# Tuning a nanobody against a Schlafen AlbA-2 domain protein

The target is a Schlafen AlbA-2 domain-containing protein from Bacteroidota, or possibly one domain of it: MITANDIKLLVALGEGYNAEFKVSVPSKVRELTEEVCAFANAAGGVLLLGVNDANEIKGISIDNVKRSAIQNSLGDISPHLTCSINLIEVDGKTIGVIEVPSGPNKPYVL

The starting binder is a 113-residue nanobody: DVQLVESGGGLVQPGGSLRLSCAASESIESFNIMAWYRQGPGEQRELVAVINIDGKTAYADSVKGRFTISRDNAKNMVYLLMSNLRPEDTAVYYCNRLKIDPWGQGTQVTVSS

Backbone model:
Amino acid sequence: MITANDIKLLVALGEGYNAEFKVSVPSKVRELTEEVCAFANAAGGVLLLGVNDANEIKGISIDNVKRSAIQNSLGDISPHLTCSINLIEVDGKTIGVIEVPSGPNKPYVL
Amino acid sequence: DVQLVESGGGLVQPGGSLRLSCAASESIESFNIMAWYRQGPGEQRELVAVINIDGKTAYADSVKGRFTISRDNAKNMVYLLMSNLRPEDTAVYYCNRLKIDPWGQGTQVTVSS
Repeated sequence: MITANDIKLLVALGEGYNAEFKVSVPSKVRELTEEVCAFANAAGGVLLLGVNDANEIKGISIDNVKRSAIQNSLGDISPHLTCSINLIEVDGKTIGVIEVPSGPNKPYVL
Repeated sequence: DVQLVESGGGLVQPGGSLRLSCAASESIESFNIMAWYRQGPGEQRELVAVINIDGKTAYADSVKGRFTISRDNAKNMVYLLMSNLRPEDTAVYYCNRLKIDPWGQGTQVTVSS
């Protein structure tokens, strides 16, 4: 499970093959889930919501409806991928975290 | 699957140094981020150091200034140089590609006064 200290290290390191940053929750949740599938079909990775393209922790605001929509969309991945969004406080800011395994039953599709 | 073999652990006195090595079975250039984790007795694995393909690094506060991560992409090796070791650094150390299965068996580091 990724911690607040892990998030700080990943943000300091920057985006790459195994880490994707988004400053906000995409309006179309499906776009987020498509990136998760890409990670699951490759080497896995971490998707962080609330980090801008200058690698600054900005935080997000997310209500229960949007959180549920993201979780339901992740549940639509076939075959089943054990994956969820978690909210973690980092220096007083809320970061959305999706840890994506390299799936054992590739290929994963939405 | 990529196999990862950690080595270089051992018993050291406080203030001592160790260099850990991680040999990968495949090219590590396809994995932009490589990392060292550690797991102390009864604890969860914690991330202590990361390095990307460009050689940029980041460290946990608990090891900053004492540990140095490096990589040799040509040899498919990742290293962790640990200096000024303390008893609280006692753990099994693992290298990985950011919590991606499978994990290696790790290498035990014991810092004993």

The target's site combines a helical face (D6, L9, L10, A12, L13), loop residues (Y17, N18, A43, G44, P101) and strand residues (G45, V46, E99, V100). At the outset, the binder's I33, V50, N52 and K56 gather around target L13, while its L47, A58, L98 and K99 meet the rest of that face. Numbering runs sequentially along each chain, without an antibody scheme, and CDR1 to CDR3 are the nanobody's variable loops.

None of these binders has been made or assayed, so every structure and outcome is a prediction. Each variant is built from, and compared with, the best design so far, called the parent.

## Variant 1: K99P

K99P is predicted to be neutral. The binder's CDR3 lysine forms a salt bridge with target D6 and a hydrogen bond to the backbone of target M1, whereas proline finds no lasting contact. Those polar links may be worth little, as often happens where water competes for them. The parent stays.

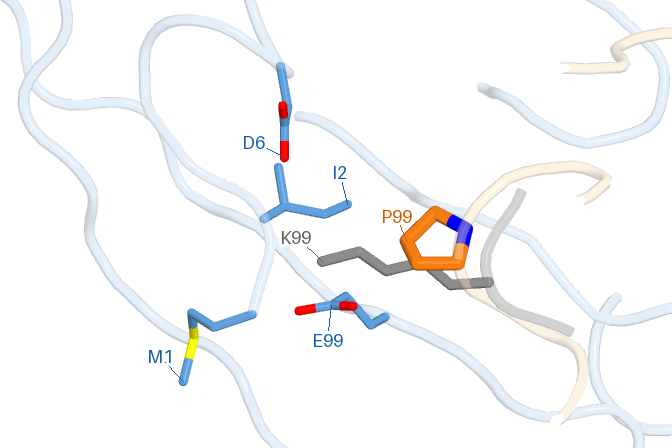
K99P beside target M1, I2, D6 and E99, with the old side chain gray, the new one orange and target residues blue. In every panel, a dashed line is a polar contact in that particular model; the description keeps to bonds found in a majority of the models.

## Variant 2: N52P + Y59W

N52P + Y59W is predicted to be harmful. In the parent's CDR2, N52 rests against target L13 and Y59 grazes target L9. The variant cannot be placed reliably on the target. Proline may distort the loop, or tryptophan may be too bulky, but the two effects cannot be separated.

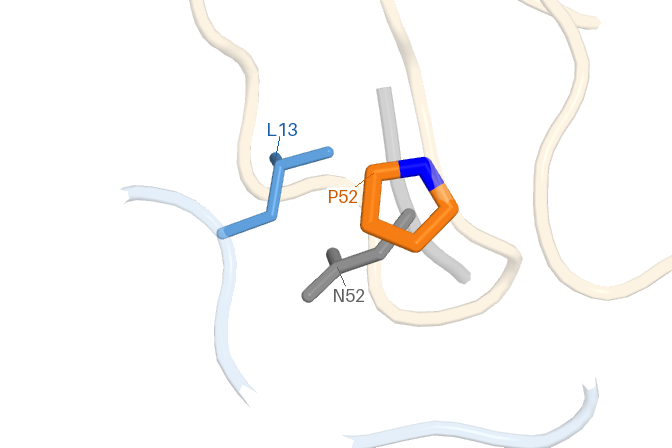
N52P next to target L13.

## Variant 3: N32F + L98I

N32F + L98I is predicted to be harmless but no improvement, and is not kept. The binder shifts, and its CDR1 phenylalanine lies against target Y17, N18 and A43, with a backbone hydrogen bond to N18, where asparagine only brushed Y17 and N18. Binder I98 keeps target L10 and trades V46 for I2. Binder K99 loses its salt bridge, so gains and losses may cancel.

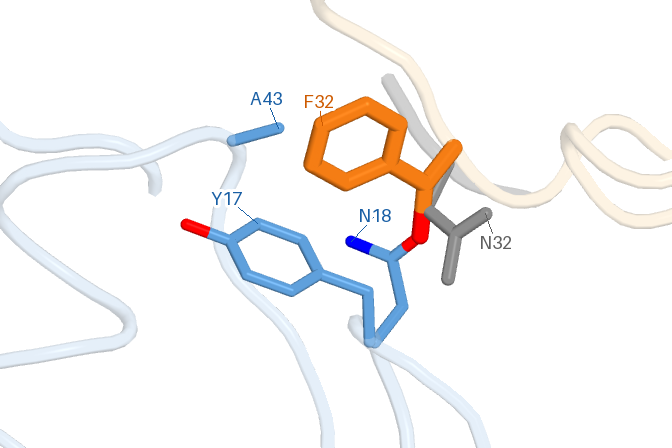
N32F with target Y17, N18 and A43, the old binder overlaid on the new pose.

## Variant 4: N32M + K56L + A58Y

With N32M + K56L + A58Y, the nanobody is expected to be a weaker binder. In the parent, N32 skims the target's Y17 and N18, K56 leans on its L13, and A58 fits against its L9 and A12. No dependable binding mode emerges afterward. Crowding by tyrosine in an alanine's space is one possible cause.

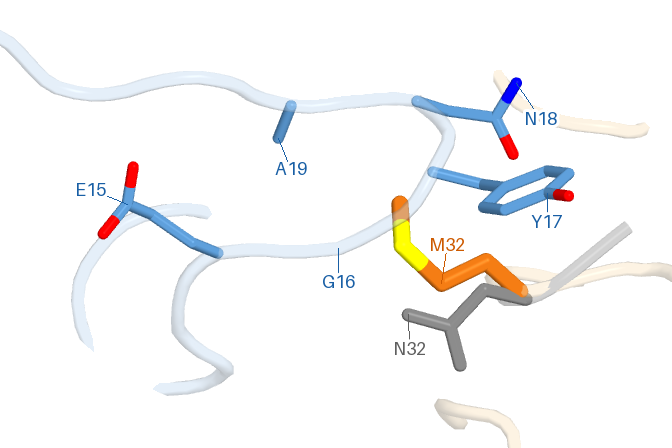
N32M near target E15 through A19, the variant overlaid on the earlier pose.

## Variant 5: F31I + I51L + I100V

The predicted effect of F31I + I51L + I100V is neutral, leaving the parent in place. None of these binder positions holds the target steadily beforehand. Afterward, binder V100 just reaches target A43, and framework L47 gains a backbone hydrogen bond to target D6. Hydrophobic swaps away from the main contacts seem to matter little here.

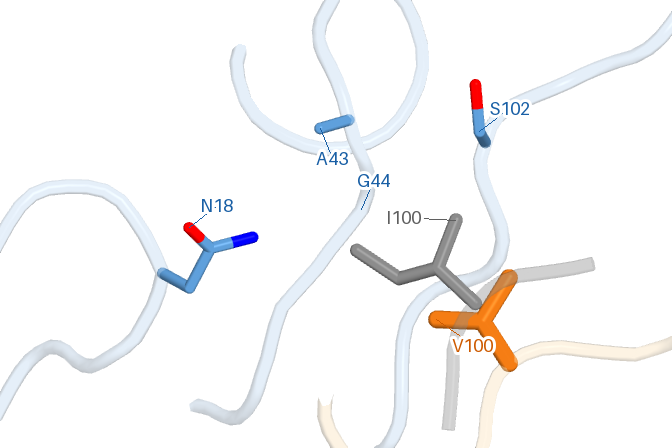
I100V with target N18, A43, G44 and S102.

## Variant 6: A58W + I100F

A58W + I100F is predicted to be deleterious. The parent's A58 sits against target L9 and A12, while its I100 has no stable partner. The variant's placement is uncertain. As in variant 4, a large ring replaces A58, which suggests limited room beside the helix, although neither variant isolates that substitution.

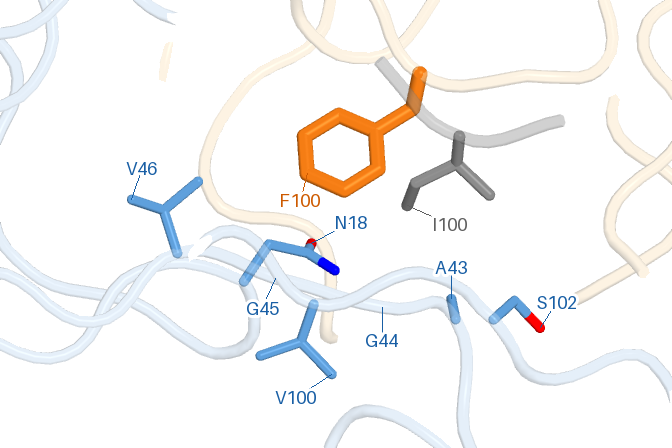
I100F near target N18, A43 through V46, V100 and S102.

## Variant 7: N52S + K56G + Y59W

N52S + K56G + Y59W is expected to give a weaker binder. The parent's N52 and K56 both cover target L13, and shortening them plausibly exposes that leucine. The binder's new W59, at a position bordering target L9, could also contribute. With no trustworthy structure for the complex, both ideas remain guesses.

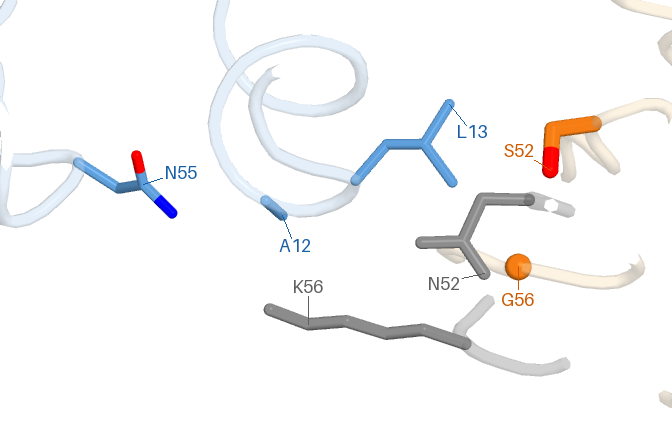
K56G and N52S with target A12, L13 and N55.

## Variant 8: N52D + Y59F + R97N

Together, N52D + Y59F + R97N are predicted to be harmful. In the parent, N52 touches target L13, Y59 skims target L9, and R97 makes no persistent contact. The variant has no well-defined pose. Aspartate would put a charge against leucine, which may be costly, though losing the arginine could also reshape CDR3.

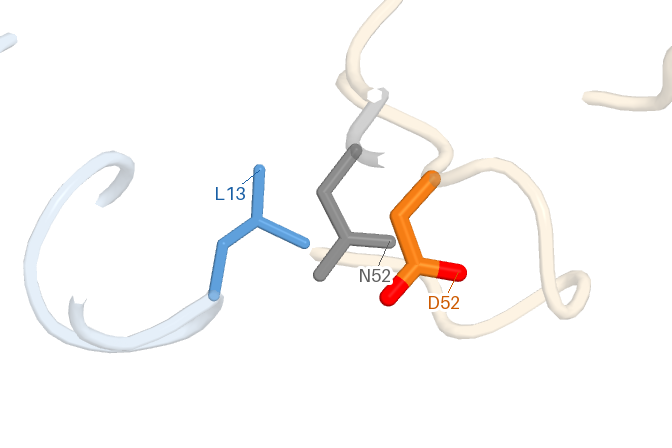
N52D beside target L13.

## Variant 9: L98E

L98E alone is predicted to be deleterious. The binder's leucine nestles against target L10 and V46, and with glutamate there is no convincing fit. This time the outcome belongs to a single substitution. The likely reason is that a carboxylate must shed water to enter this hydrophobic patch and gets little in return.

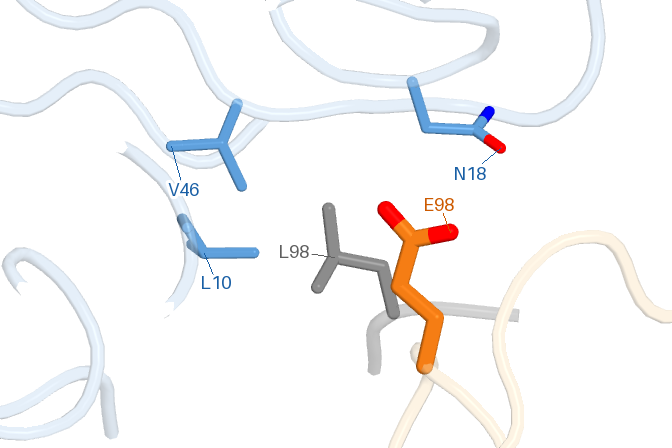
L98E with target L10, N18 and V46.

## Variant 10: T57V + K99P + I100F

T57V + K99P + I100F is predicted to be beneficial, and becomes the parent. Binder P99 gives up the lysine's polar links and settles on target G44, while binder F100 reaches target I2. In CDR2, valine grazes target L13 just as threonine did.

New nonpolar packing by CDR3 is a plausible explanation. K99P alone was neutral, so the gain appears to need at least one of its companions.

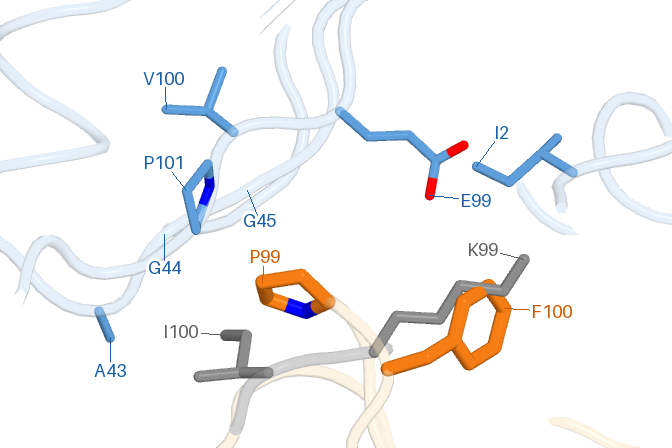
K99P and I100F among target I2, A43 through G45 and E99 through P101.

## Variant 11: Y59I

Y59I is predicted to be harmless, without any gain, so the parent keeps its tyrosine. Either side chain makes only glancing contact with target L9. The ring and hydroxyl at this CDR2 position therefore seem dispensable in this parent.

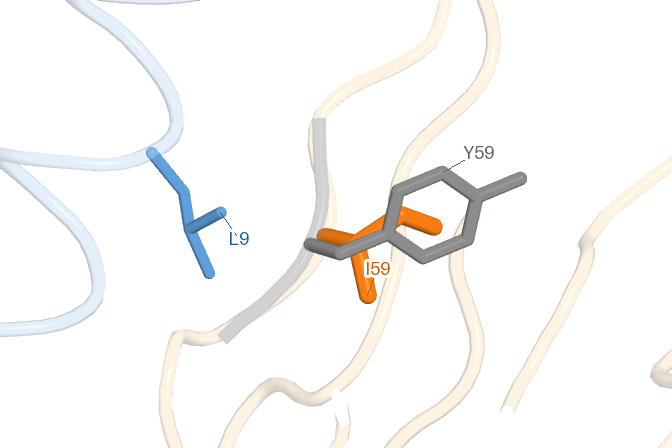
Y59I next to target L9.

## Variant 12: S30I + N32F + L98I

S30I + N32F + L98I is expected to make a stronger binder, and all three carry forward. Binder I30 brushes target Y17, where serine brushed N18 and A43. Binder F32 exchanges asparagine's packing against target Y17 and N18 for contact with A43 and a backbone hydrogen bond to N18. Binder I98 stays on target L10.

Elsewhere, the binder's F31 and I33 gain target Y17 and N18 respectively, and its Y37 hydrogen-bonds to target D6. N32F + L98I was neutral in variant 3, so the difference may lie in S30I, the newer parent or both.

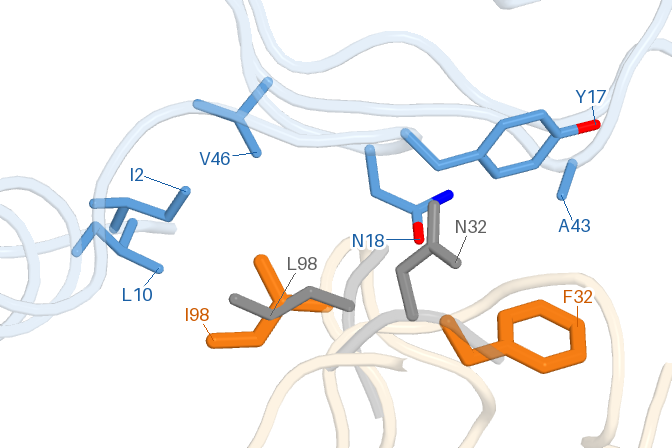
N32F and L98I with target I2, L10, Y17, N18, A43 and V46.

## Variant 13: F31D + I33N + Y59F

F31D + I33N + Y59F is predicted to be harmful. Binder D31 still meets target Y17, and binder F59 still skims L9. Binder N33, however, keeps target L13 while losing L10 and N18. The hydrogen bonds from binder F32 and Y37 also disappear. A polar residue facing the target's leucines is the likeliest culprit, though it is not tested alone.

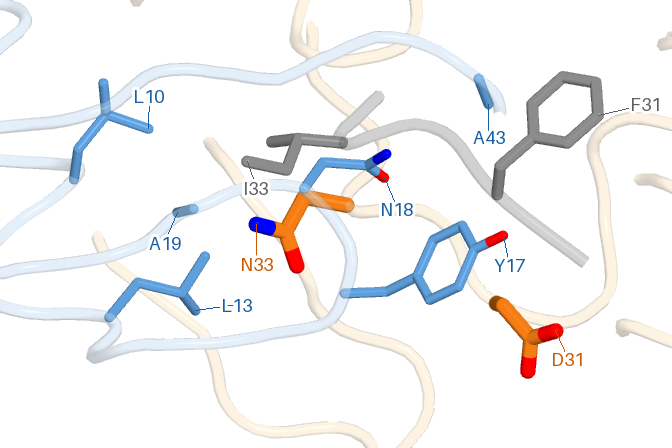
I33N and F31D near target L10, L13, Y17 and N18.

## Variant 14: I30V

Trimming CDR1 with I30V is predicted to be neutral, and the parent retains isoleucine. The light contact moves from target Y17 to A43, and binder F32 loses its backbone hydrogen bond to target N18. That particular bond appears not to be essential.

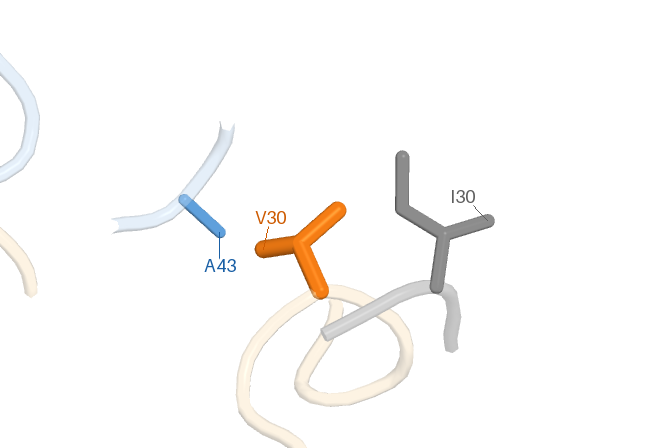
I30V beside target A43.

## Variant 15: I33V + K56F + I98V

I33V + K56F + I98V is predicted to be strongly deleterious. The parent's I33 spans target L10, L13 and N18, its I98 also meets L10, and its K56 both covers L13 and hydrogen-bonds to that residue's backbone. No credible pose remains. The smaller valines may leave gaps, and phenylalanine cannot supply lysine's hydrogen bond.

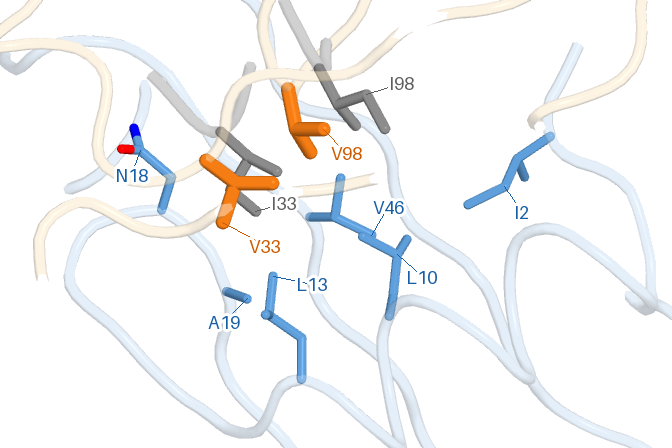
I33V and I98V with target I2, L10, L13, N18 and V46.

## Variant 16: I33V + N52I + V57I

I33V + N52I + V57I is expected to yield a much weaker binder. In the parent, I33 and N52 press on target L13 and V57 lies at its edge. The new contacts cannot be read with confidence. Sharing I33V with variant 15 casts suspicion on that substitution, but every variant replacing binder N52 has also fared worse. Shape may matter here as much as hydrophobicity.

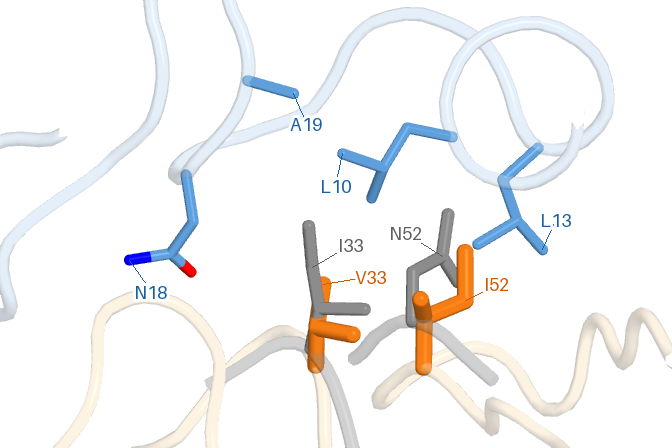
I33V and N52I near target L10, L13, N18 and A19.

## Variant 17: V57T + Y59I

V57T + Y59I is predicted to be very helpful, giving a new parent with the original threonine restored. These CDR2 positions still only graze target L13 and L9. Farther away, binder F32 gains target S102 and loses its hydrogen bond to N18, while binder F31 comes off target Y17.

The contacts do not explain so large a gain. Y59I was neutral in an earlier parent and V57T is never tried alone, so the credit stays with the pair.

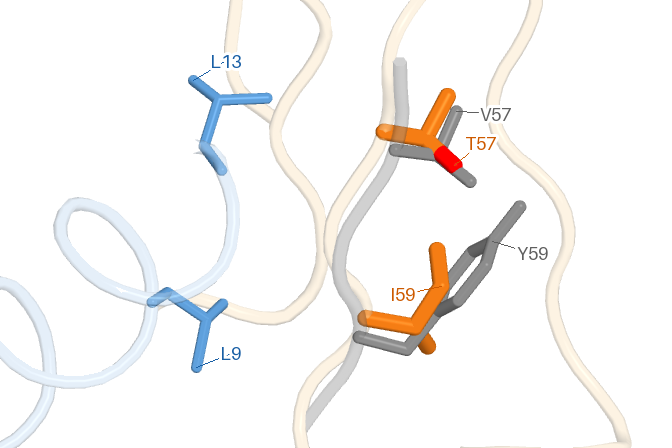
V57T and Y59I with target L9 and L13.

## Variant 18: F32Y + I59S + P99A

F32Y + I59S + P99A is predicted to be severely harmful. Binder residue 32 leaves target A43 and S102 for G16, Y17 and N18. Binder A99 only brushes target I2, G45 and E99, where proline sat against G45 and V100, and binder S59 remains marginal at target L9.

Although binder I98 gains packing on target L10 and Y32 makes a backbone hydrogen bond to target N18, the binder's F31 and I33 lose contacts with N18, and its Y37 loses the bond to target D6. A displaced CDR1 and looser CDR3 could both contribute.

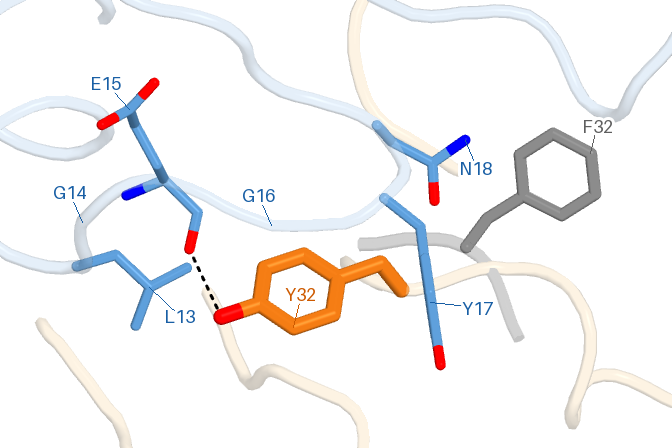
F32Y with target L13 through N18, the old binder overlaid on the new pose.

## Variant 19: D101G

D101G is predicted to be beneficial and is kept. Neither aspartate nor glycine holds the target from this CDR3 position, so the effect seems indirect. Binder I98 gains packing on target L10 and binder P99 on target V46 and E99, while binder I33 loses target L10 and binder Y37 loses target D6. Glycine may let the loop settle closer, or removing a negative charge may ease repulsion from target E99.

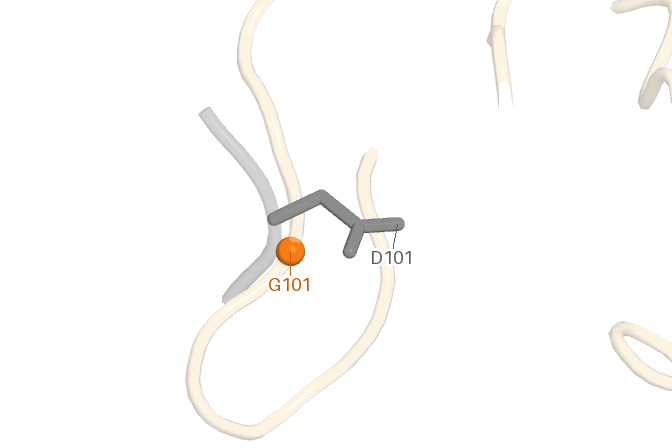
D101G, with no target residue near enough to draw.

## The best design and what the target favors

Variant 19 is the best overall, and is expected to be a much stronger binder than the starting nanobody, with a confidently modelled interface. It carries S30I + N32F + Y59I + L98I + K99P + I100F + D101G.

Its sequence is: DVQLVESGGGLVQPGGSLRLSCAASESIEIFFIMAWYRQGPGEQRELVAVINIDGKTAIADSVKGRFTISRDNAKNMVYLLMSNLRPEDTAVYYCNRIPFGPWGQGTQVTVSS

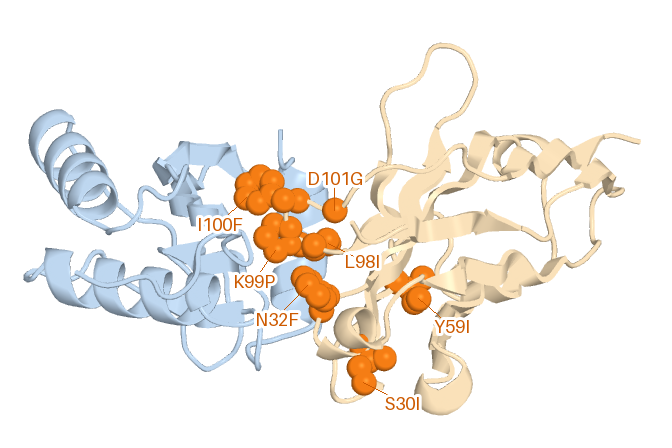
The final complex, with the target pale blue, the binder pale orange and side chains that differ from the start as orange spheres.

The predictions favor a close fit around the target's helical leucines. The binder's I33, V50, N52, K56 and small A58 surround target L13, its framework L47 and A60 cover target L9, and its hydrophobic I98 meets target L10. At the edge, binder T57 and I59 are favored as a pair, for reasons the contacts leave open.

Beyond the helix, the favored combinations put binder F32 on target A43 and give binder F31 a backbone hydrogen bond to target N18. In CDR3, they place a proline at 99 against target G45, V46 and E99, a phenylalanine at 100 against target E99, V100 and P101, and a glycine at 101. The original salt bridge to target D6 appears expendable.

The clearest thing the predictions disfavor is a negative charge at binder position 98. On the less direct evidence of combined substitutions, they also argue against large rings at 58, tryptophan at 59, smaller or polar residues at 33, and replacing N52 or K56.